# Designing a nanobody against Clostridium thioredoxin

The nanobody covers a patch of Clostridium thioredoxin where helices, strands and loops meet, mixing charged, polar and hydrophobic side chains.

Target sequence: MKRLTSIEEIKKFISTNELALIYVTSKLETCSVCHMLLPKIQEQLNKFPKLEIGTVDSSEVLEVAGEFYIFSLPLIIFYAEGKEVLREGRFIAMDNLKNTVERYYNLIYK

Starting nanobody: EVQLVESGGRLVRTGGSLRLSCAASGYEFREYDIGWFRQAPGKEREVVAAITKLFFTTWYADSVKGRFTISRDNAKNTVYLQMNSLKPEDTAVYYCARSHGFSNLRLRPSEYDYWGQGTQVTVSS

Computed backbone of the complex, before any changes:
Amino acid sequence: MKRLTSIEEIKKFISTNELALIYVTSKLETCSVCHMLLPKIQEQLNKFPKLEIGTVDSSEVLEVAGEFYIFSLPLIIFYAEGKEVLREGRFIAMDNLKNTVERYYNLIYK
Amino acid sequence: EVQLVESGGRLVRTGGSLRLSCAASGYEFREYDIGWFRQAPGKEREVVAAITKLFFTTWYADSVKGRFTISRDNAKNTVYLQMNSLKPEDTAVYYCARSHGFSNLRLRPSEYDYWGQGTQVTVSS
Repeated sequence: MKRLTSIEEIKKFISTNELALIYVTSKLETCSVCHMLLPKIQEQLNKFPKLEIGTVDSSEVLEVAGEFYIFSLPLIIFYAEGKEVLREGRFIAMDNLKNTVERYYNLIYK
Repeated sequence: EVQLVESGGRLVRTGGSLRLSCAASGYEFREYDIGWFRQAPGKEREVVAAITKLFFTTWYADSVKGRFTISRDNAKNTVYLQMNSLKPEDTAVYYCARSHGFSNLRLRPSEYDYWGQGTQVTVSS
């Protein structure tokens, strides 16, 4: 996983990887769900080695909410070829995330 | 047999324009991303532009943004590089290359599995 610390770095991460997922949280929140969710994302998606996963702390990257239209945290945004193809909020449907990632993974790497 | 054949390189004056073509054969062109790279004498091969296979998303090196445009035509199995406002520092051999798909920093030469022989672009002052 890569920690992304600026809008420029986030945009470069999205534009230079075929499959990119960003996980947006805030370190200003003591959120037990946030701690449990990231390991579950890694576990469910570890079968996709060419998927690039980046983390963003919204308290560190203050502009991220405005730039990416983020209204609640935690949030996952999944990109294929630089285009947003899935966005999942705090009640993340892990099966839907895994299935969507798998679909684009097969389209690109099959 | 897989082939990528670049064409269109020549001598041009500073400020001039040039269009490179890369004709592909021997494989399913639409299943691959395509990149343009360049190599000046004594330098490492560097990515100039890339275009993706599903959404035709483009990427450009900072040194060429606003001056170069990559495009692809899947019906003709061809990718193009339109080069405008050419500078002497654009002088290089230009290569097209294909990638099945990137896993990290798609702009590295190691992500590409087939390369053309190159076409020389020379920009005079």

Numbering runs sequentially along each chain, without an antibody scheme. The patch includes target residues I14 to E18, K50, A80 to K83, V85, Y104 and L107 to Y109.

Every structure and binding outcome here is computed, not measured. Each design edits the best one so far, called the reference, and is compared with it. Edits always refer to the binder.

## 1. T52E

What happens to predicted binding with T52E?

Result: It falls sharply. In CDR2, T52 hydrogen-bonds to target E81 and packs against it, whereas the variant has no reliable pose. A longer, negative side chain plausibly crowds and repels that glutamate.

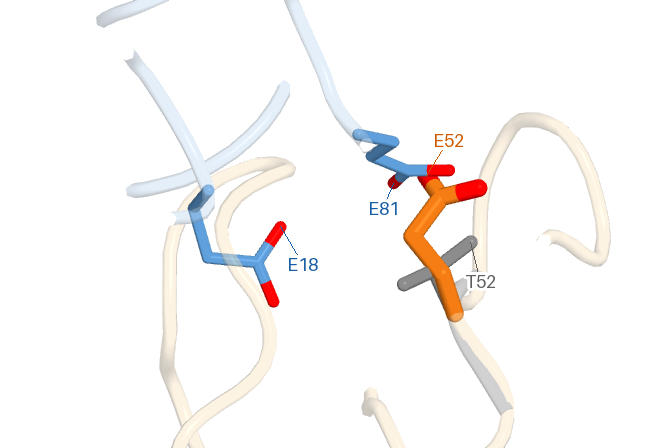
T52E overlaid on the earlier pose, with the old side chain gray, the new one orange and target E18 and E81 blue. Each close-up shows one of several predicted models, with close polar atoms joined by dashes; some don't hold up in repeat predictions, and the text doesn't count them.

## 2. T52R

Would you expect T52R to make a stronger or weaker binder?

Result: Much weaker, by prediction. Although arginine complements the charge of target E81, the binder cannot be placed with confidence. Threonine's compact shape and hydroxyl may matter more than charge.

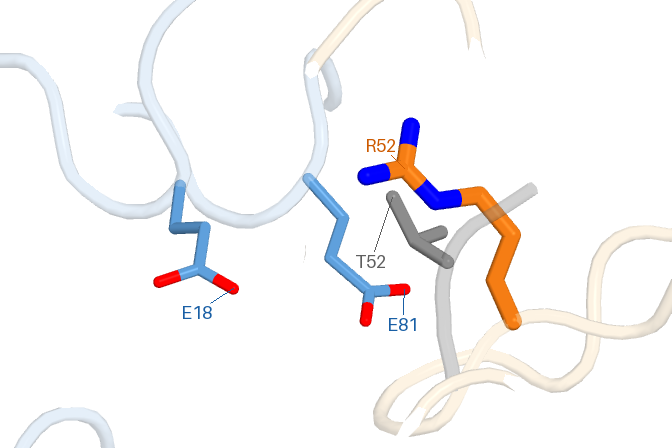
T52R with target E18 and E81.

## 3. D33T, G101Y, N104S

Is combining D33T, G101Y and N104S a gain, a loss or neutral for binding?

Result: A large predicted loss. D33 in CDR1 lies near the like charges of target E18 and E81. In CDR3, G101 grazes target E18, K50, I108 and Y109, while N104 grazes target N17 and E52. Tyrosine may not fit where glycine does, but the new pose is uncertain and no edit is isolated.

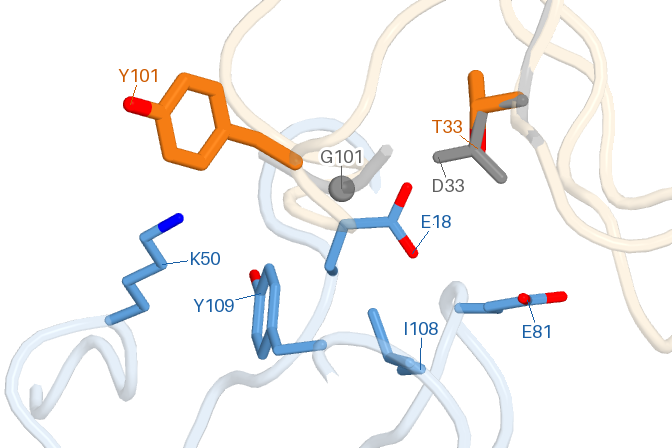
G101Y and D33T overlaid on the earlier pose, with target E18, K50, E81, I108 and Y109.

## 4. S99R, R106I, L107D

Which way does predicted affinity move with S99R, R106I and L107D?

Result: Steeply downward. Among these CDR3 residues, R106 does most at the interface, hydrogen-bonding to the backbone of target S15 and T16. Binder L107 only brushes target T16, and S99 has no consistent contact. No dependable pose emerges, and the responsible edit is unknown.

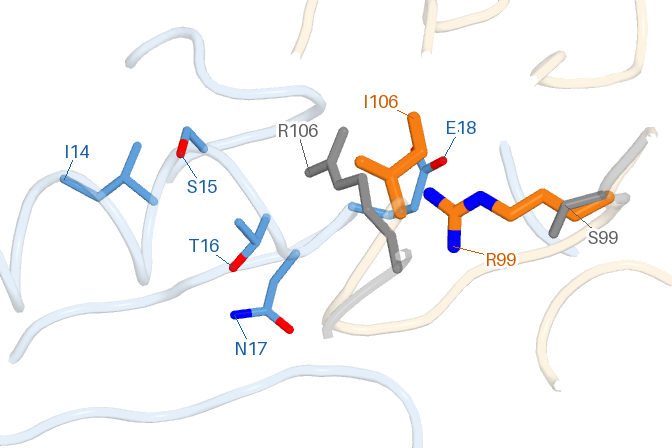
R106I and S99R overlaid on the earlier pose, with target I14 to E18.

## 5. F102N

Would skipping F102N mean missing a better binder?

Result: No, predicted binding is about the same, and the reference stays. F102 in CDR3 rests against target E18, its backbone hydrogen-bonding to target Y109. The N102 backbone bonds to target E18 and K50 instead, perhaps offsetting the packing lost here and at binder H100 and S103.

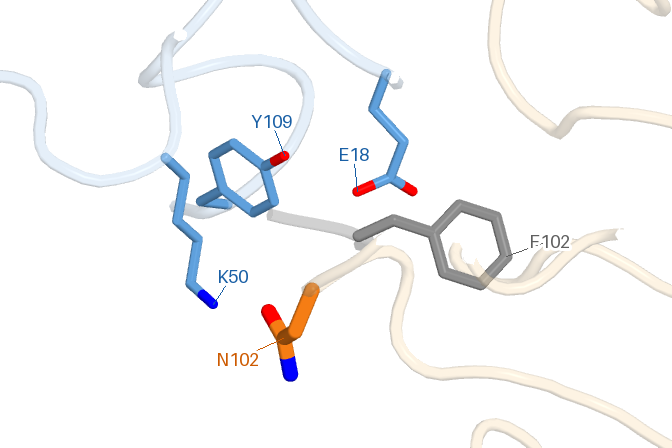
F102N with target E18, K50 and Y109.

## 6. F56Y

What happens to predicted binding with F56Y?

Result: It goes down. F56 in CDR2 only skims target E81, yet adding a hydroxyl leaves the pose uncertain. The contacts do not explain this.

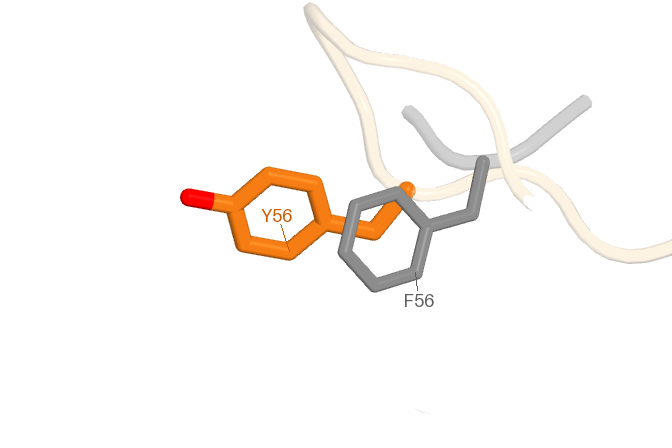
F56Y, with no target residue close enough to draw.

## 7. G101K, S103R, N104D

Would G101K, S103R and N104D together make a stronger or weaker binder?

Result: Weaker, by prediction. S103 lies against target K50, while its fellow CDR3 residues G101 and N104 make only glancing contact. The variant lacks a reliable pose. New positive charges might repel that lysine, but the edits cannot be separated.

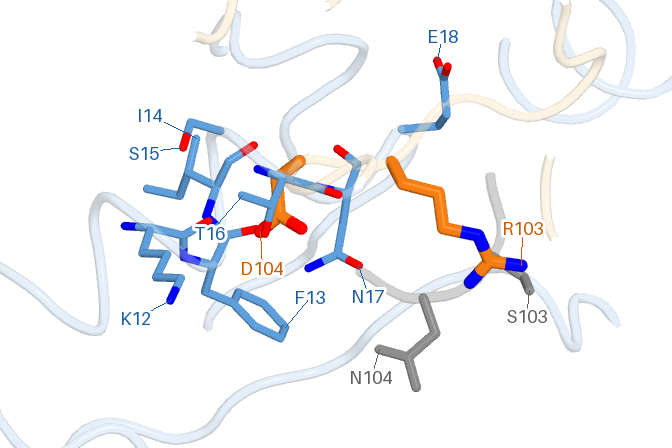
S103R and N104D overlaid on the earlier pose, with target K12 to E18.

## 8. F102S, N104S, R106I

Is combining F102S, N104S and R106I a gain, a loss or neutral?

Result: A predicted gain, and this design becomes the reference. S102 loses the ring's packing against target E18 but keeps the backbone hydrogen bond to target Y109. S104 bonds to the backbone of target T16, while I106 gives up arginine's bonds to target S15 and T16.

Unedited neighbors also engage. Binder S103 and L105 form backbone-to-backbone hydrogen bonds with target E18 and T16, respectively, and L105 packs against target N17. Smaller side chains may let CDR3 settle along the target, though the credit belongs to the combination.

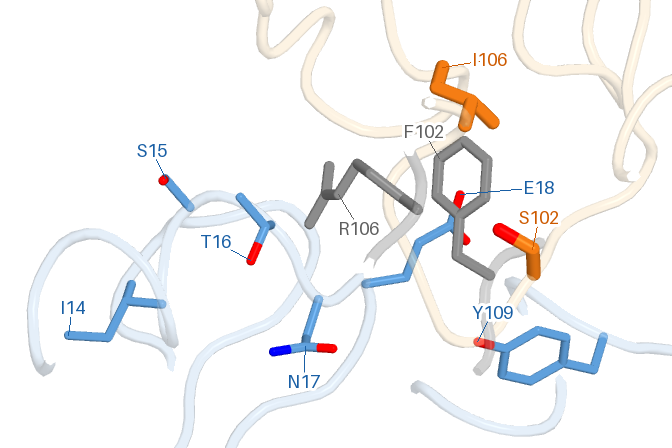
R106I and F102S with target I14 to E18 and Y109.

## 9. D33N

Which way does predicted affinity move with D33N?

Result: Far downward. Asparagine removes a negative charge near target E18 and E81, which should ease repulsion, yet no trustworthy pose results. The contacts leave this unexplained.

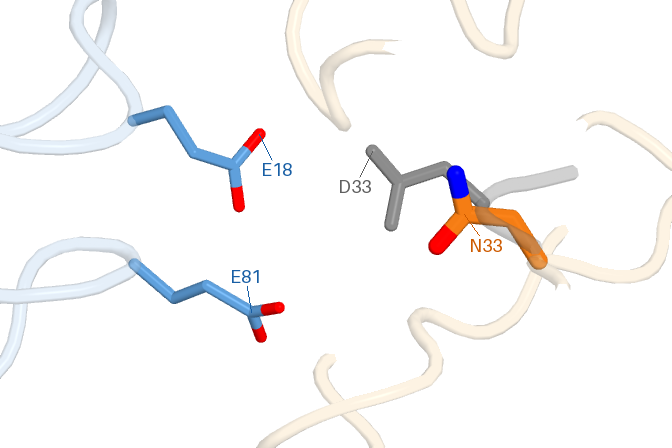
D33N with target E18 and E81.

## 10. T52L

Would skipping T52L mean missing a better binder?

Result: No, predicted binding declines greatly. Leucine cannot supply threonine's side-chain hydrogen bond to target E81, and the pose becomes uncertain. Acidic, basic and hydrophobic replacements all fare badly, suggesting a need for small size, a hydroxyl or both.

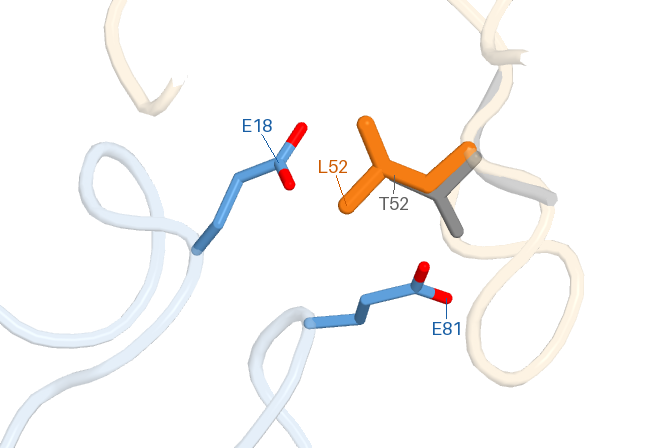
T52L overlaid on the earlier pose, with target E18 and E81.

## 11. F55Y, S102T, S104L

What happens to predicted binding with F55Y, S102T and S104L?

Result: It drops sharply. F55 in CDR2 nestles against target A80, K83, V85 and Y104, while binder S102 and S104 hydrogen-bond to target Y109 and T16. The variant cannot be placed reliably. Adding a hydroxyl at a largely nonpolar contact, or removing the one on S104, could be costly, but neither is tested alone.

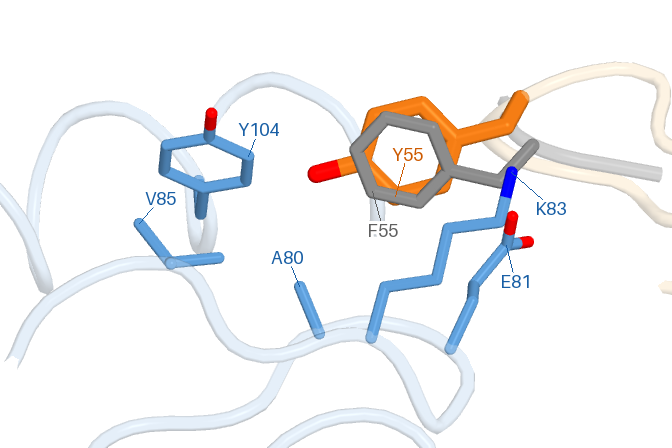
F55Y with target A80, E81, K83, V85 and Y104.

## 12. D33H

Would D33H make a stronger or weaker binder?

Result: Much weaker, by prediction. Histidine is mostly neutral and offers little charge attraction to target E18 and E81. As with asparagine, no convincing pose forms, and why aspartate does better is unclear.

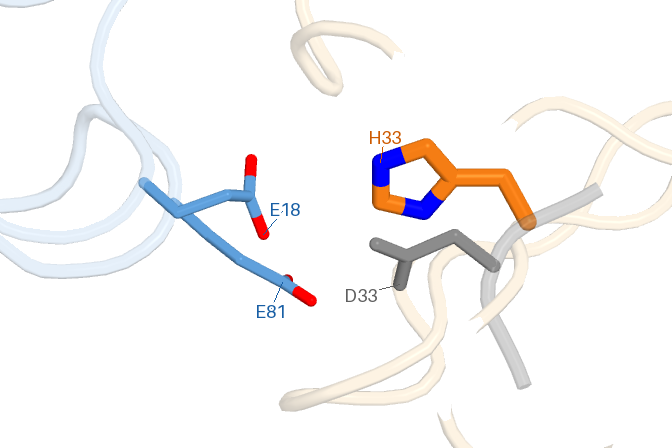
D33H with target E18 and E81.

## 13. D33R

Is D33R a gain, a loss or neutral for binding?

Result: A predicted gain, carried forward into the reference. Arginine replaces a like-charge pairing with a salt bridge to target E18, and binder L54 gains packing against target Y104. Given the asparagine and histidine results, the benefit probably requires a positive charge with enough reach.

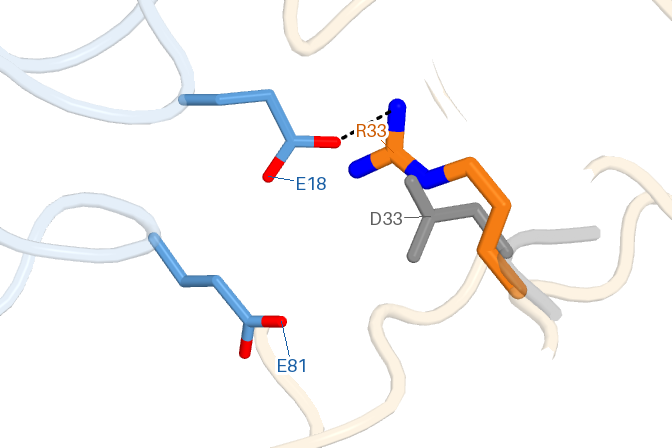
D33R with target E18 and E81.

## 14. S102I

Which way does predicted affinity move with S102I?

Result: Downward. The backbone hydrogen bond to target Y109 survives, and binder R33 gains packing against target E18. However, binder S104 loses its bond to target T16, and L105 its packing against target S15. The branched side chain may shift the rest of CDR3.

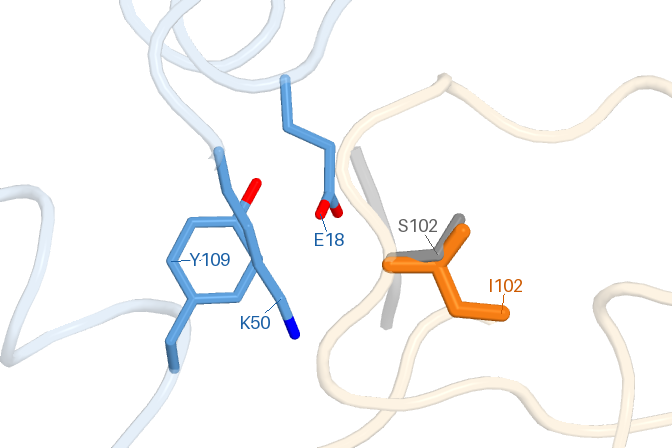
S102I with target E18, K50 and Y109.

## 15. T57V, S102R, S104Y

Would skipping the design with T57V, S102R and S104Y mean missing a better binder?

Result: No, it is predicted to bind far more weakly. V57 in CDR2 touches target K83, R102 forms a salt bridge with target E52, and binder Y104 packs against target S15, N17, E18 and E81. New backbone bonds also reach target E18 and T16.

However, the hydrogen bonds from the T57 and S104 side chains to the target backbone disappear, as does the bond from position 102 to target Y109. Binder S103 loses its hold on target E18 and K50, and L105 on target S15. The new contacts apparently cannot repay these losses, though no single edit can be blamed.

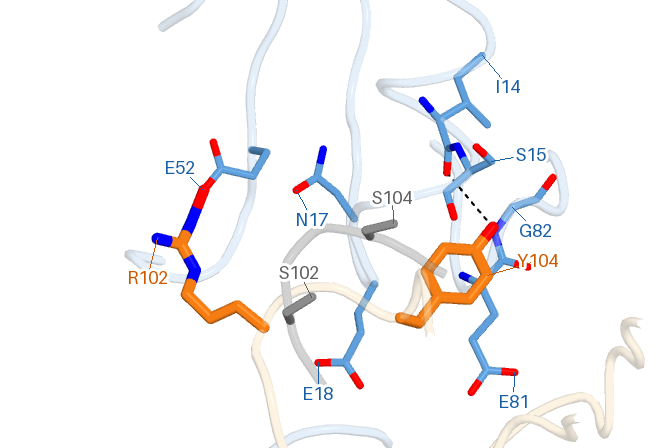
S104Y and S102R, with the old binder overlaid on the new pose and target residues including S15, N17, E18, E52 and E81.

## 16. S103G

What happens to predicted binding with S103G?

Result: It goes up, giving a new reference. Glycine loses serine's packing against target K50 but keeps the backbone pairing with target E18. Its backbone adds hydrogen bonds to target E18 and Y109, while binder S102 releases Y109. Glycine's flexibility probably helps the main chain approach these partners.

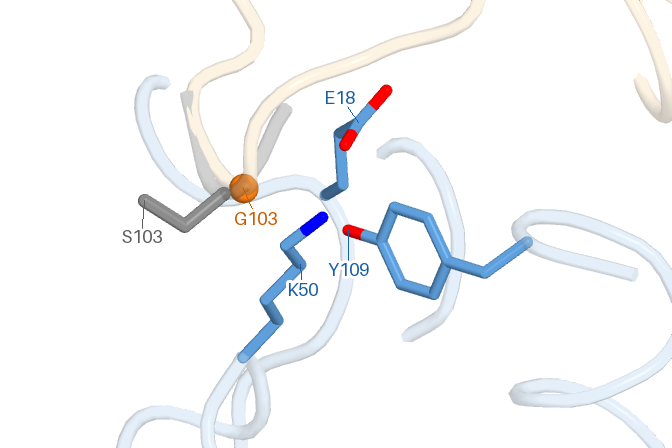
S103G with target E18, K50 and Y109.

## 17. L105R

Would L105R make a stronger or weaker binder?

Result: Weaker, by prediction. L105 in CDR3 lies across target S15 to E18 and E81. Arginine adds a hydrogen bond to the S15 backbone but no longer packs against S15 or E81, and binder S104 loses its bond to target T16. Leucine's shape seems more valuable here than a positive charge, even beside glutamates.

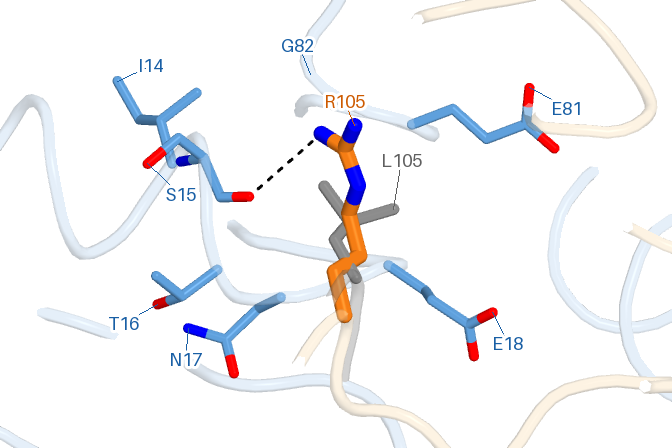
L105R with target I14 to E18, E81 and G82.

## 18. R33T

Is R33T a gain, a loss or neutral for binding?

Result: A predicted loss. Short, neutral threonine forfeits the salt bridge to target E18 and makes no lasting contact. Binder S104 also loses its bond to target T16, and L105 its packing against target S15 and E81, suggesting that the bridge helps seat CDR3.

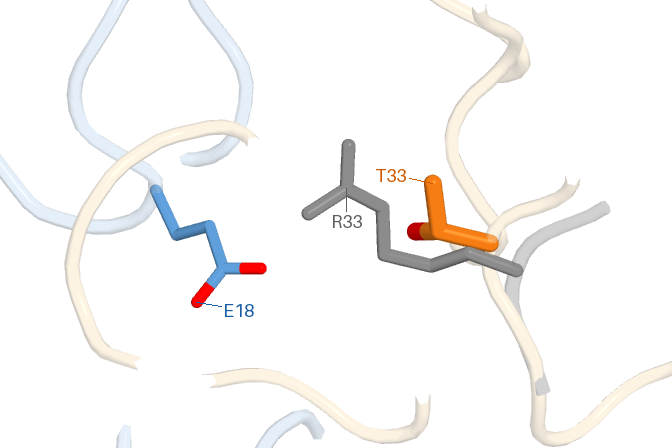
R33T with target E18.

## 19. R33K

Which way does predicted affinity move with R33K?

Result: It stays about level, so the reference keeps arginine. Lysine preserves the salt bridge to target E18, and binder I106 gains packing against target T16. Either long, positive side chain appears to serve.

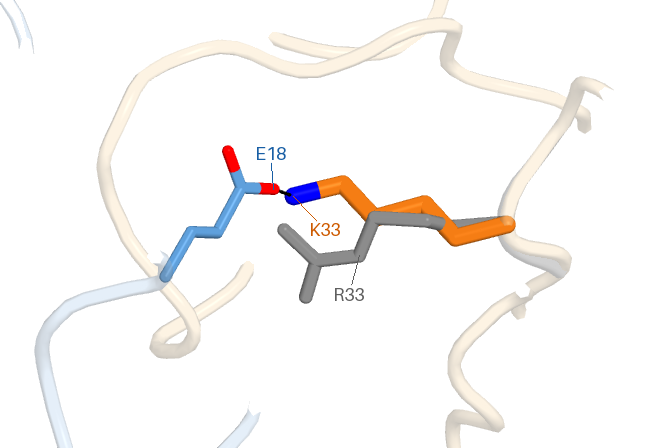
R33K with target E18.

## What the target wants

Design 16 is the best overall, carrying D33R, F102S, S103G, N104S and R106I. It is predicted to bind far better than the starting nanobody, with a confidently modelled interface.

Final sequence: EVQLVESGGRLVRTGGSLRLSCAASGYEFREYRIGWFRQAPGKEREVVAAITKLFFTTWYADSVKGRFTISRDNAKNTVYLQMNSLKPEDTAVYYCARSHGSGSLILRPSEYDYWGQGTQVTVSS

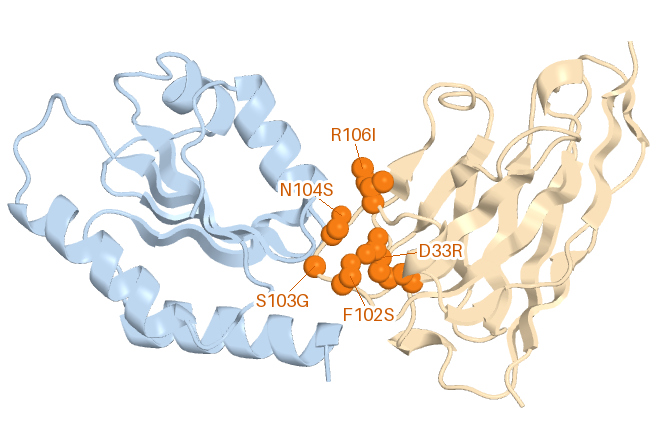
The final complex, with the target pale blue, the binder pale orange and side chains that differ from the start as orange spheres.

The predictions favor a binder organized around target E18 and E81. For E18, they favor arginine or lysine at binder position 33. Around E81, they favor an unchanged CDR2, where T52, T57 and the backbone of residues 53 to 55 supply hydrogen bonds. Binder L54 and F55 add hydrophobic packing, including against target I108 and V85.

In CDR3, they favor small residues at 102 to 104, here serine, glycine and serine, which hydrogen-bond to target T16, E18 and Y109. Binder H100 and L105 pack on either side.

They argue against larger side chains at binder position 52, the tested neutral residues at 33, tyrosine at 56, isoleucine at 102 and arginine at 105. An added contact seems a poor trade when it unsettles the hydrogen bonds of CDR3.